# Changing a minibinder against a LytR/AlgR family regulator

The target is a LytR/AlgR family response regulator transcription factor from Flavihumibacter, possibly a single domain of it.

Target sequence: MRKDIFISSQNRIIRIKPEDIVLVEATREYRQIKTTSKNYLVHTPIIKLESILYPHGFLRVHRKFIIPISRISHVERKHVFLDDLEIPIGYSFYKNFLKQLDILL

Starting minibinder: MSEKELAKEYQEAEEKYDKLFDEYFKVTKKKDMKKLIKEFKKLKKRFKELFKELRKHITDEQWKVAKKLYNIQVSLIEKAIKKLKKLA

Predicted structure:
Amino acid sequence: MRKDIFISSQNRIIRIKPEDIVLVEATREYRQIKTTSKNYLVHTPIIKLESILYPHGFLRVHRKFIIPISRISHVERKHVFLDDLEIPIGYSFYKNFLKQLDILL
Amino acid sequence: MSEKELAKEYQEAEEKYDKLFDEYFKVTKKKDMKKLIKEFKKLKKRFKELFKELRKHITDEQWKVAKKLYNIQVSLIEKAIKKLKKLA
């Protein structure tokens, strides 16, 4: 968690702290990086963005969503909750997602 | 291709991935299982092509992580194909 992320947006290089990232949401055209302050649009392939964020404790839970483990409040009925946000966990992502969590019994 | 074009192509492949797995969990007829095997094989080949192209746009460190993620995705496709072949 010590290396900041730099993105190119609108002819600027913007510094983003991984701990400030709340959610990544993908559309066909954009990957939207939602942070505690501003939202940024990038054209980065989702697998590249996933690879950059994975060492920072982020997991892909859906074809459209990458989330930080640190912001998960709970998981229920194949949805993950990030405070006020309810994010669906895709069918093919669910088993691996649970496996990645360090669940205490 | 440009990184922007690659991002669109990857997202289209991801959309197909999601759709094929939706079908996979619902499929009951052997004819449809055989068709689905063909679609999964096409998708696997497509992800391989896109992943190869990704090499031009990422660092060595990012590549190491991306390869692990790619391998997980391909492994899920391969498991689906294997199960369908048993049932078809």
């Amino acid at each position: 968690m010590r290396k900041d992320i730099f993105i190119s947006s609108q002819n600027r290089i913007i510094r983003i702290k991984p701990e400030d990232i709340v959610l990544v949401e993908a559309t066909r055209e954009y990957r939207q990086i939602k942070t505690t302050s501003k939202n940024y649009l990038v054209h980065t392939p989702i697998i590249k963005l996933e690879s950059i964020l994975y060492p920072h404790g982020f997991l892909r839970v859906h074809r459209k969503f990458i989330i930080p483990i640190s912001r998960i409040s709970h998981v229920e009925r194949k949805h993950v909750f990030l405070d006020d946000l309810e994010i669906p966990i895709g069918y093919s992502f669910y088993k691996n997602f649970l496996k990645q969590l360090d669940i205490l019994l | 291709m440009s990184e922007k074009e690659l991002a669109k192509e990857y997202q289209e492949a991801e959309e197909k991935y999601d759709k094929l797995f939706d079908e996979y969990f619902k499929v009951t007829k052997k004819k449809d299982m055989k068709k689905l095997i063909k679609e999964f094989k096409k998708l696997k080949k497509r992800f391989k092509e896109l992943f190869k192209e990704l090499r031009k746009h990422i660092t060595d460190e990012q590549w190491k992580v991306a390869k692990k993620l790619y391998n997980i995705q391909v492994s899920l496709i391969e498991k689906a194909i294997k199960k369908l072949k048993k049932l078809a």

All structures and outcomes here are computed rather than measured, with each effect judged by comparing predicted interfaces.

## Glutamate 3 to alanine, valine 65 to leucine

Binder Glu3, in helix 1, rests on target Pro45 and forms a salt bridge with Lys48, while binder Val65, in helix 3, lies against target Ser51 and Tyr54. What happens when the first shrinks and the second grows?

The modelled interface deteriorates sharply relative to the template, the best design so far, which here is the starting sequence. No reliable bound arrangement emerges, so the lost charge and the added bulk cannot be judged separately. Neither change is kept.

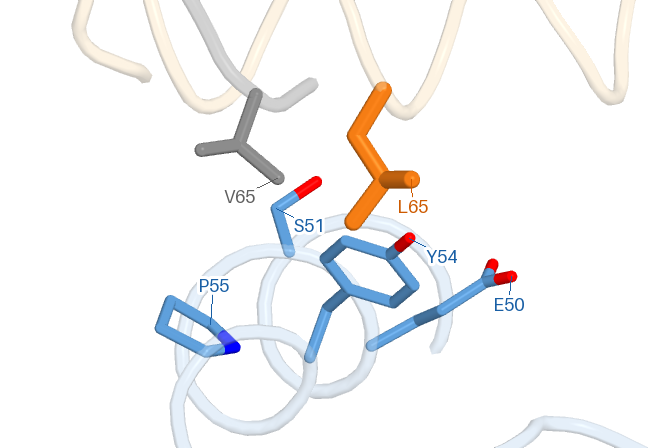
Valine 65 to leucine near target Glu50, Ser51, Tyr54 and Pro55, with the old side chain gray, the new one orange and target residues blue. In every panel, a dashed line is a polar contact in that particular model; the discussion ignores those that don't recur across predictions.

## Glutamate 3 to leucine

Can a hydrophobic side chain stand in for binder Glu3 beside target Pro45 and Lys48?

Predicted binding is reduced, and the template stays. Leu3 still meets Pro45 but cannot pair with Lys48, and binder Gln11 and Glu12 lose polar contacts farther along the helix. The salt bridge probably helps hold this end of helix 1 in place.

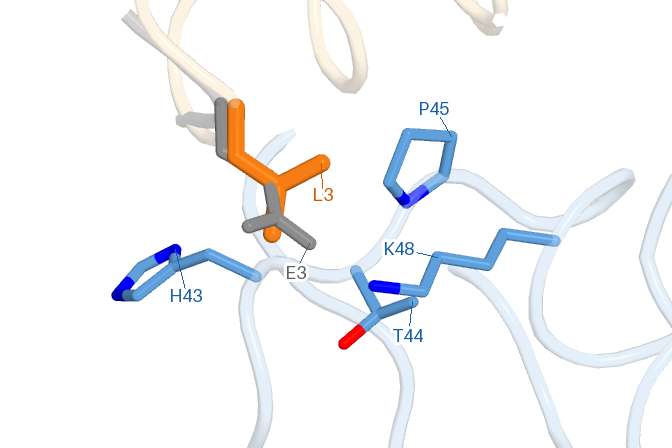
Glutamate 3 to leucine beside target His43, Thr44, Pro45 and Lys48.

## Glutamate 3 to glutamine, alanine 7 to valine

Binder Ala7 sits a turn beyond Glu3 and shares its contact with target Pro45. What follows when Ala7 gains a branch and Glu3 loses its charge?

The pair is predicted to be severely damaging and is dropped. Gln3 hydrogen bonds to target Lys48 and the His43 backbone, and Val7 touches Thr44 as well as Pro45. A neutral amide may be a poor substitute for the acid, though the valine could also be responsible.

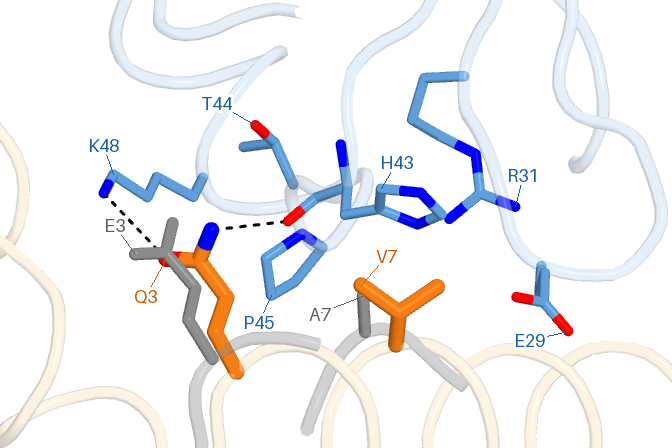
Glutamate 3 to glutamine and alanine 7 to valine, with target Glu29, Arg31, His43, Thr44, Pro45 and Lys48.

## Leucine 76 to lysine

Binder Leu76, in helix 3, only grazes target Ser92. Does a positive charge here matter?

Predicted binding is essentially unchanged, so leucine stays. Lys76 is just as marginal a neighbour of Ser92, which suggests this position contributes little in the current template.

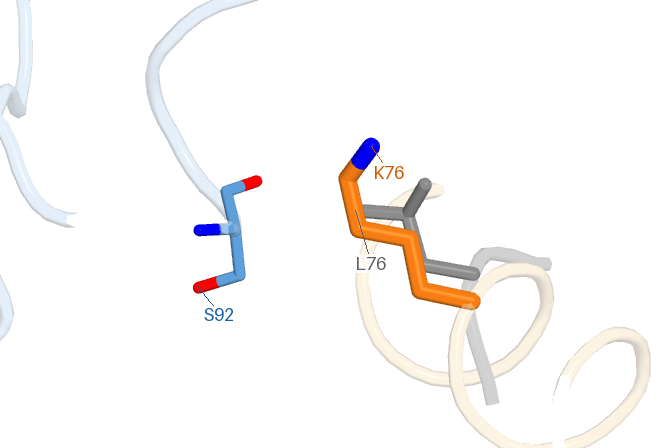
Leucine 76 to lysine near target Ser92.

## Glutamate 3 to tyrosine, tyrosine 70 to glycine

Binder Tyr70, in helix 3, hardly reaches target Ile47. What if its side chain goes, while a ring replaces Glu3 at target Pro45 and Lys48?

The modelled interface deteriorates greatly, and both changes are discarded. Tyr3 lies against target Thr44, Pro45 and Lys48 and hydrogen bonds to Thr44 and Lys48, but the salt bridge is gone. Gly70 remains peripheral, yet glycine favors helices poorly and may loosen the binder itself. Either change could account for the loss.

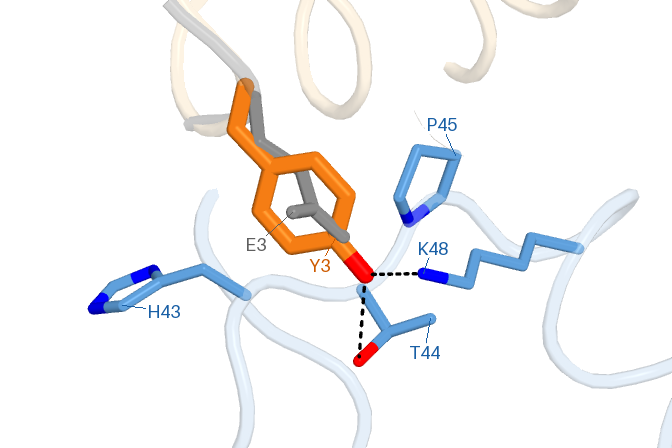
Glutamate 3 to tyrosine among target His43, Thr44, Pro45 and Lys48.

## Glutamate 14 to aspartate, leucine 69 to phenylalanine

Binder Glu14, in helix 1, pairs with target Arg60, and binder Leu69, in helix 3, contacts target Glu50 and Ser51. How do a shorter acid and an aromatic ring fare?

The modelled interface improves, and this variant becomes the template. Asp14 preserves the salt bridge, Phe69 lies against Glu50 and Tyr54, and binder Lys68 gains a hydrogen bond to target Tyr54. The ring may cover this target helix better, or the shorter acid may hold Arg60 with less freedom of movement. The trial cannot divide the credit.

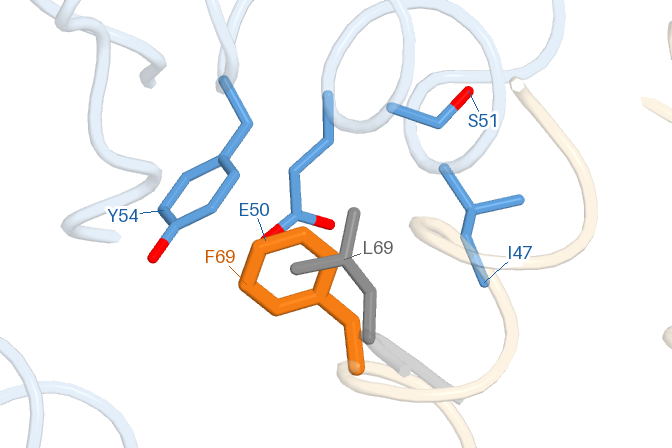
Leucine 69 to phenylalanine against target Ile47, Glu50, Ser51 and Tyr54.

## Phenylalanine 21 to tyrosine

In the new template, binder Phe21 of helix 1 has no consistent partner on the target. What does adding a hydroxyl do?

The change is predicted to be tolerated, without a gain that would carry it forward. Tyr21 reaches target Tyr91, but that contact appears to add little.

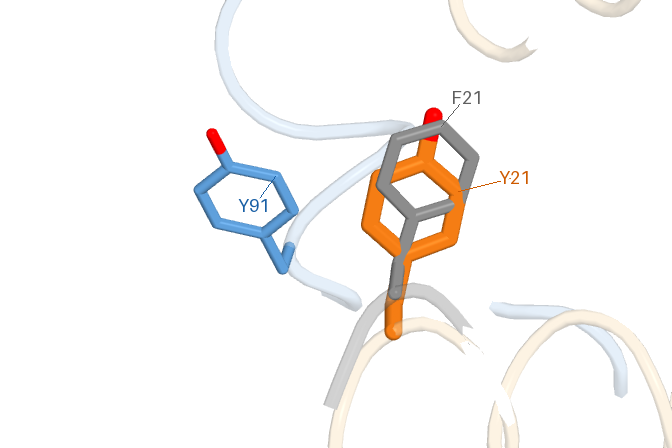
Phenylalanine 21 to tyrosine beside target Tyr91.

## Aspartate 18 to phenylalanine

Binder Asp18, in helix 1, lies against target Arg63 and forms a salt bridge with it. Can a ring do the same job?

Predicted binding is reduced, so aspartate remains. Phe18 touches both Arg63 and Phe93 of the target, while binder Glu15 loses its contact with Arg63. The extra packing probably fails to make up for the missing charge pair.

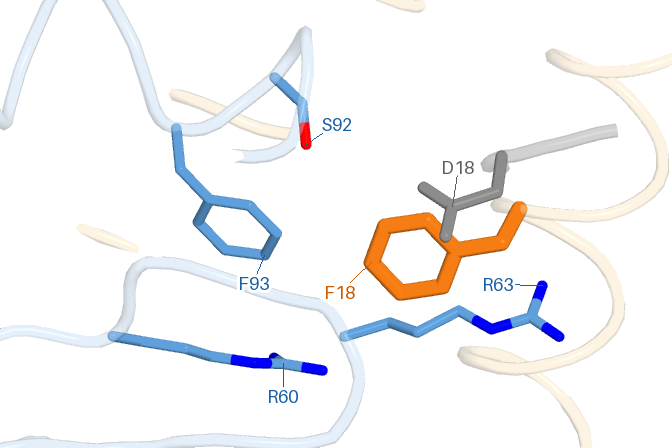
Aspartate 18 to phenylalanine, with target Arg60, Arg63, Ser92 and Phe93.

## Tyrosine 17 to arginine

Binder Tyr17, also in helix 1, rests on target Ser92. What comes of a long, flexible, basic side chain here?

This change is predicted to be advantageous and joins Asp14 and Phe69 in the template. Arg17 hydrogen bonds to Ser92 and lies against Phe93. In helix 3, binder Gln73 gains hydrogen bonds to target Ser92, and binder Ile72 meets target Asn96. A better polar fit around Ser92 seems to outweigh placing a positive charge near target Arg60.

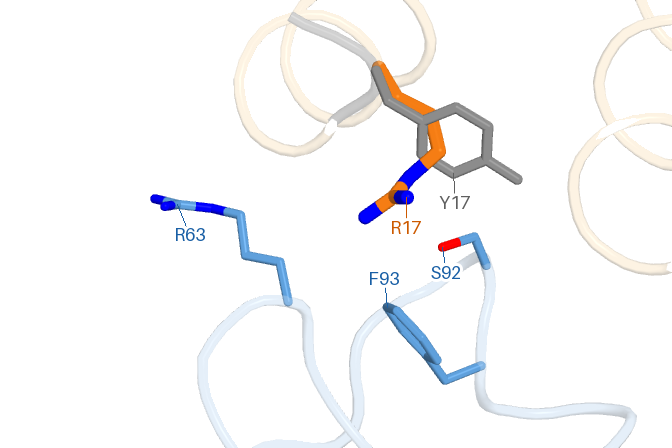
Tyrosine 17 to arginine near target Arg63, Ser92 and Phe93.

## Glutamine 11 to aspartate, glutamine 73 to arginine

Binder Gln11 touches target Arg28 and hydrogen bonds to Arg31 and the Thr27 backbone, while binder Gln73 hydrogen bonds to target Ser92. What if both become charged?

Predicted binding stays about level, and the glutamines are retained. Asp11 forms a salt bridge with Arg31. Arg73 pairs with target Glu50 and touches Phe93, but it also approaches the positive Arg60, and binder Arg17 loses its own contact with Phe93. Gains and losses may cancel.

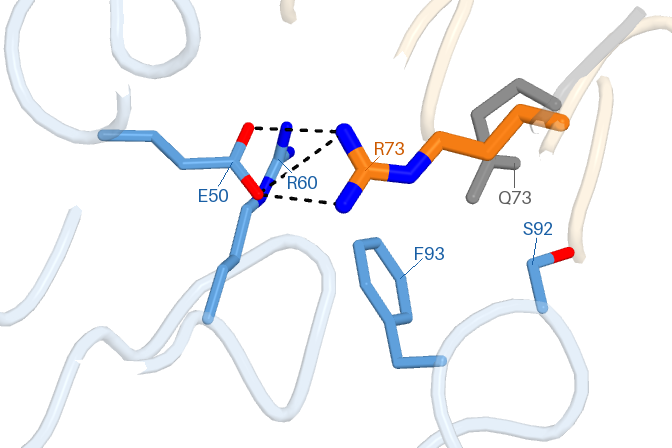
Glutamine 73 to arginine among target Glu50, Arg60, Ser92 and Phe93.

## Lysine 4 to glutamine, glutamate 15 to aspartate

Along helix 1, binder Lys4 leans on target His43 and binder Glu15 on target Arg63. How does the design respond to shortening both?

The modelled interface holds steady, and the template is left alone. Gln4 keeps the His43 contact, and Asp15 forms a salt bridge with Arg63. That arginine already pairs with binder Asp18, so another acid may offer little.

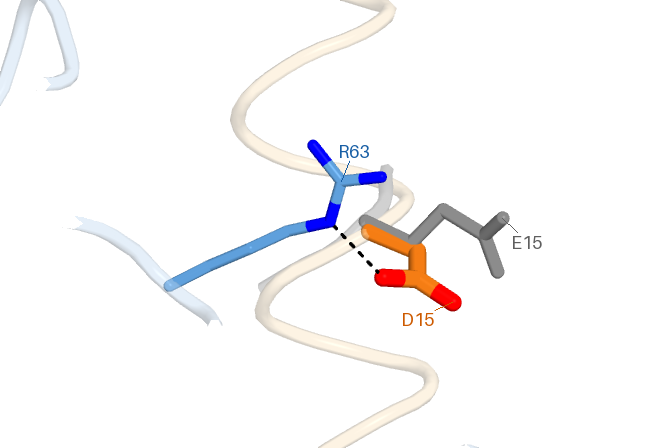
Glutamate 15 to aspartate beside target Arg63.

## Lysine 4 to leucine, phenylalanine 21 to tyrosine

Binder Phe21 now touches target Tyr91, and binder Lys4 still meets target His43. Do tyrosine and leucine make a difference at these sites?

Both together are predicted to be tolerated, and neither is adopted. Each new residue keeps its predecessor's partner, and binder Leu76 also reaches Tyr91. Position 4 apparently supplies simple contact that does not depend on charge.

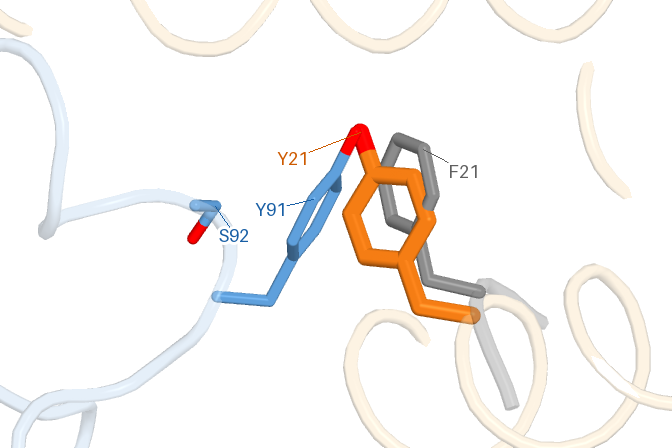
Phenylalanine 21 to tyrosine near target Tyr91 and Ser92.

## Glutamine 62 to leucine

Binder Gln62, early in helix 3, sits against target Ile52. What does a nonpolar side chain do beside this nonpolar neighbour?

Predicted binding is much the same, so glutamine stays. Leu62 touches target Ser51 as well as Ile52, while binder Gln11 and Gln73 give up some hydrogen bonding. Matching the isoleucine's hydrophobic character brings no evident net benefit.

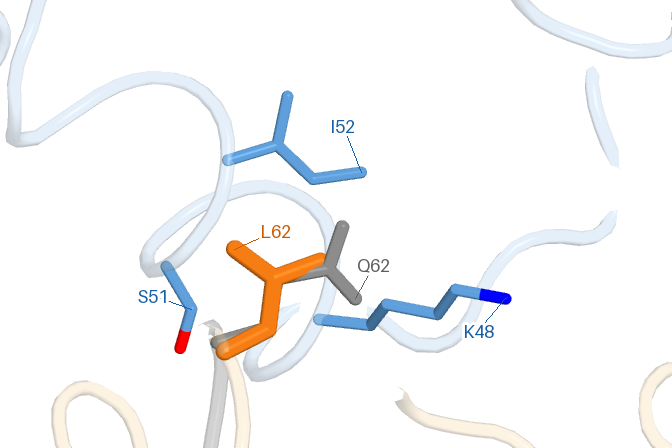
Glutamine 62 to leucine, with target Lys48, Ser51 and Ile52.

## Aspartate 14 to phenylalanine

Binder Asp14 forms a salt bridge with target Arg60 and touches Arg63. What happens with a ring between these arginines?

The modelled interface deteriorates, and Asp14 is retained. Phe14 contacts both arginines and target Ile46, but cannot offset their charge. Since glutamate and aspartate each pair with Arg60, the likely requirement here is an acid.

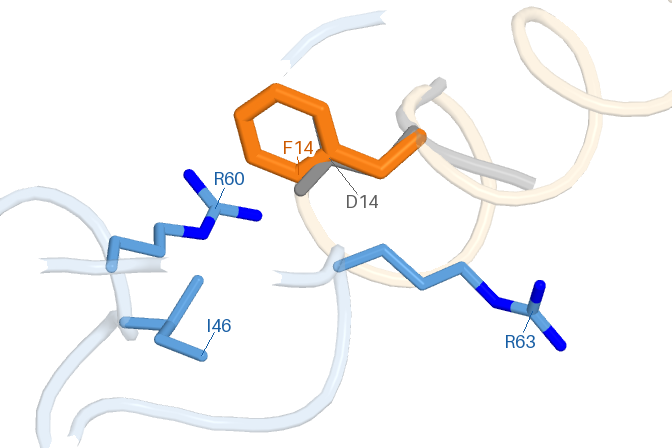
Aspartate 14 to phenylalanine among target Ile46, Arg60 and Arg63.

## Arginine 17 to lysine

Binder Arg17 hydrogen bonds to target Ser92 and lies on Phe93, close to Arg60. Can another basic residue take its place?

Lysine is predicted to be tolerated, though with no clear gain the template keeps arginine. Lys17 retains the Ser92 hydrogen bond but is no longer close to Phe93 or Arg60. A flexible donor that reaches Ser92 may be the useful feature the two share.

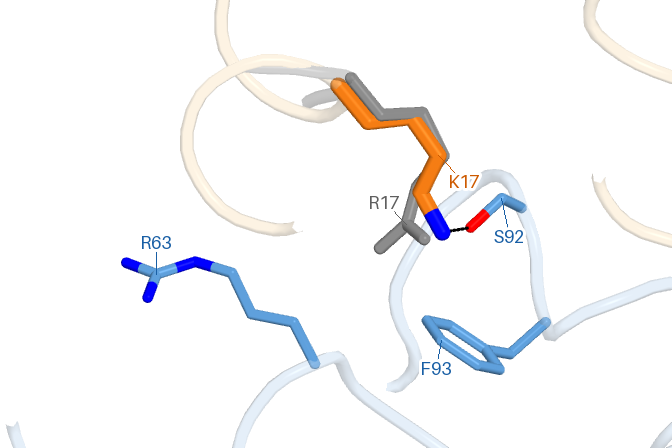
Arginine 17 to lysine near target Arg63, Ser92 and Phe93.

## Alanine 7 to valine, phenylalanine 69 to tyrosine

Binder Ala7 touches target Pro45, and binder Phe69 covers target Glu50 and Tyr54. What is the effect of enlarging each a little?

Predicted binding is reduced, and the pair is set aside. Val7 extends to target His43 and Thr44, while Tyr69 keeps Glu50 but loses Tyr54. The branched valine may crowd the target loop, or the hydroxyl may displace the ring. Valine 7 has appeared only alongside other changes, so its own effect is uncertain.

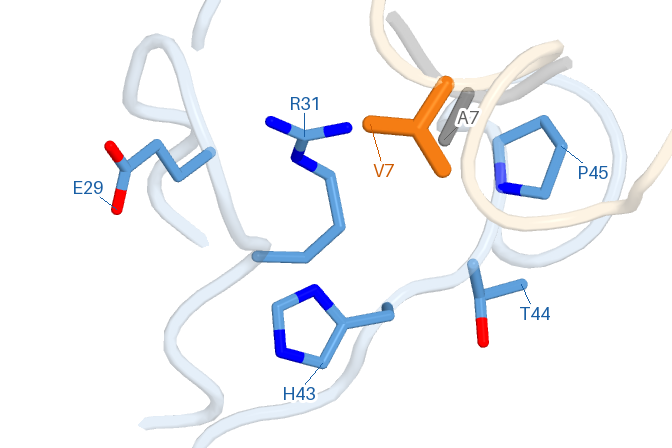
Alanine 7 to valine, with target Glu29, Arg31, His43, Thr44 and Pro45.

## Tyrosine 10 to phenylalanine

Binder Tyr10, in helix 1, lies against target Ile47. Does its hydroxyl matter?

Removing it leaves predicted binding about unchanged, and tyrosine stays in the template. Phe10 makes the same contact, suggesting that the ring is what serves this hydrophobic spot.

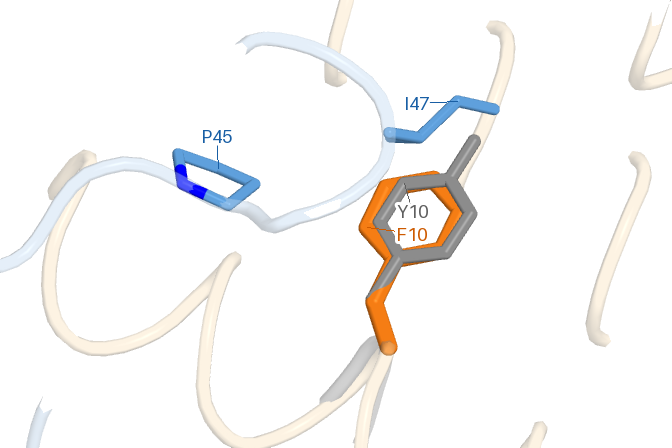
Tyrosine 10 to phenylalanine beside target Pro45 and Ile47.

## Alanine 7 to leucine, aspartate 14 to proline

Binder Ala7 rests on target Pro45, and binder Asp14 engages target Arg60 and Arg63. How do leucine and proline behave at these helix 1 positions?

The combination is predicted to be highly damaging and is rejected. The model finds no dependable placement for the binder. Proline removes the acid and tends to break helices, making it a plausible cause, although leucine's bulk may contribute.

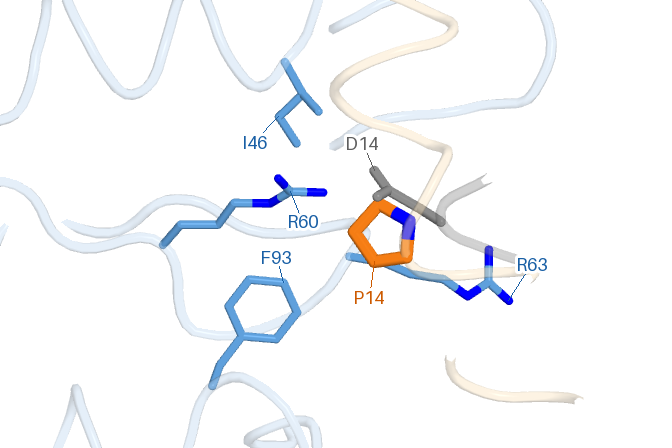
Aspartate 14 to proline, with the variant laid onto the template's pose near target Ile46, Arg60, Arg63 and Phe93.

## Alanine 7 to glutamate

What if binder Ala7, whose small side chain meets target Pro45, becomes a long acid?

Predicted binding shows no real shift, so alanine is kept. Glu7 still touches Pro45 and adds a salt bridge with target Arg31 and a hydrogen bond to the Ile46 backbone. Meanwhile, binder Gln11 loses its bond to Arg31, and binder Lys4 and Leu6 lose their target contacts. The position can evidently hold a larger residue, but the new interactions seem merely to replace old ones.

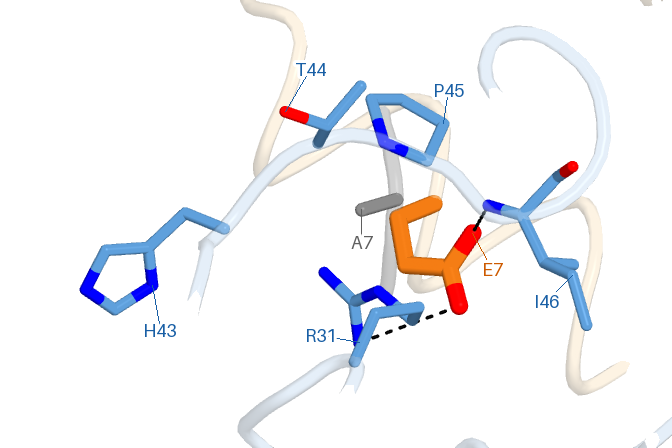
Alanine 7 to glutamate among target Arg31, His43, Thr44, Pro45 and Ile46.

## The resulting design

The best design carries glutamate 14 to aspartate, tyrosine 17 to arginine and leucine 69 to phenylalanine. Its modelled interface is confidently predicted and greatly improved over the start.

Final sequence: MSEKELAKEYQEADEKRDKLFDEYFKVTKKKDMKKLIKEFKKLKKRFKELFKELRKHITDEQWKVAKKFYNIQVSLIEKAIKKLKKLA

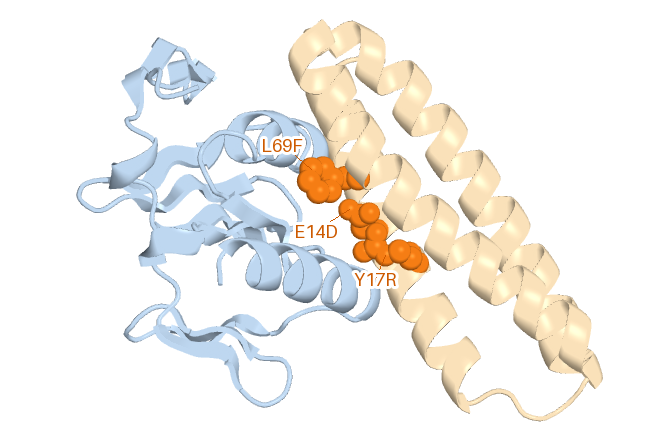
The final complex, with the target pale blue, the binder pale orange and the side chains that differ from the start as orange spheres.

## What this target wants from a binder

The predictions favor acids along helix 1, facing the target's basic residues: Glu3 for Lys48, Asp14 for Arg60 and Asp18 for Arg63. At binder position 17 they favor arginine or lysine, either of which can hydrogen bond to target Ser92.

Packing completes the modelled interface. Binder Ala7 meets target Pro45, and either tyrosine or phenylalanine at position 10 covers target Ile47. Binder Val65 and Phe69 flank target Tyr54, although the phenylalanine's benefit is seen only together with Asp14. Binder positions 4, 11, 15, 21, 62, 73 and 76 accept the alternatives tried, some only in pairs, with little predicted effect.

Above all, the predictions argue against trading the acids at positions 3, 14 and 18 for hydrophobic residues, even when the replacement touches more of the target. Proline or glycine within the helices and valine at position 7 also deserve caution, though that evidence comes only from paired changes.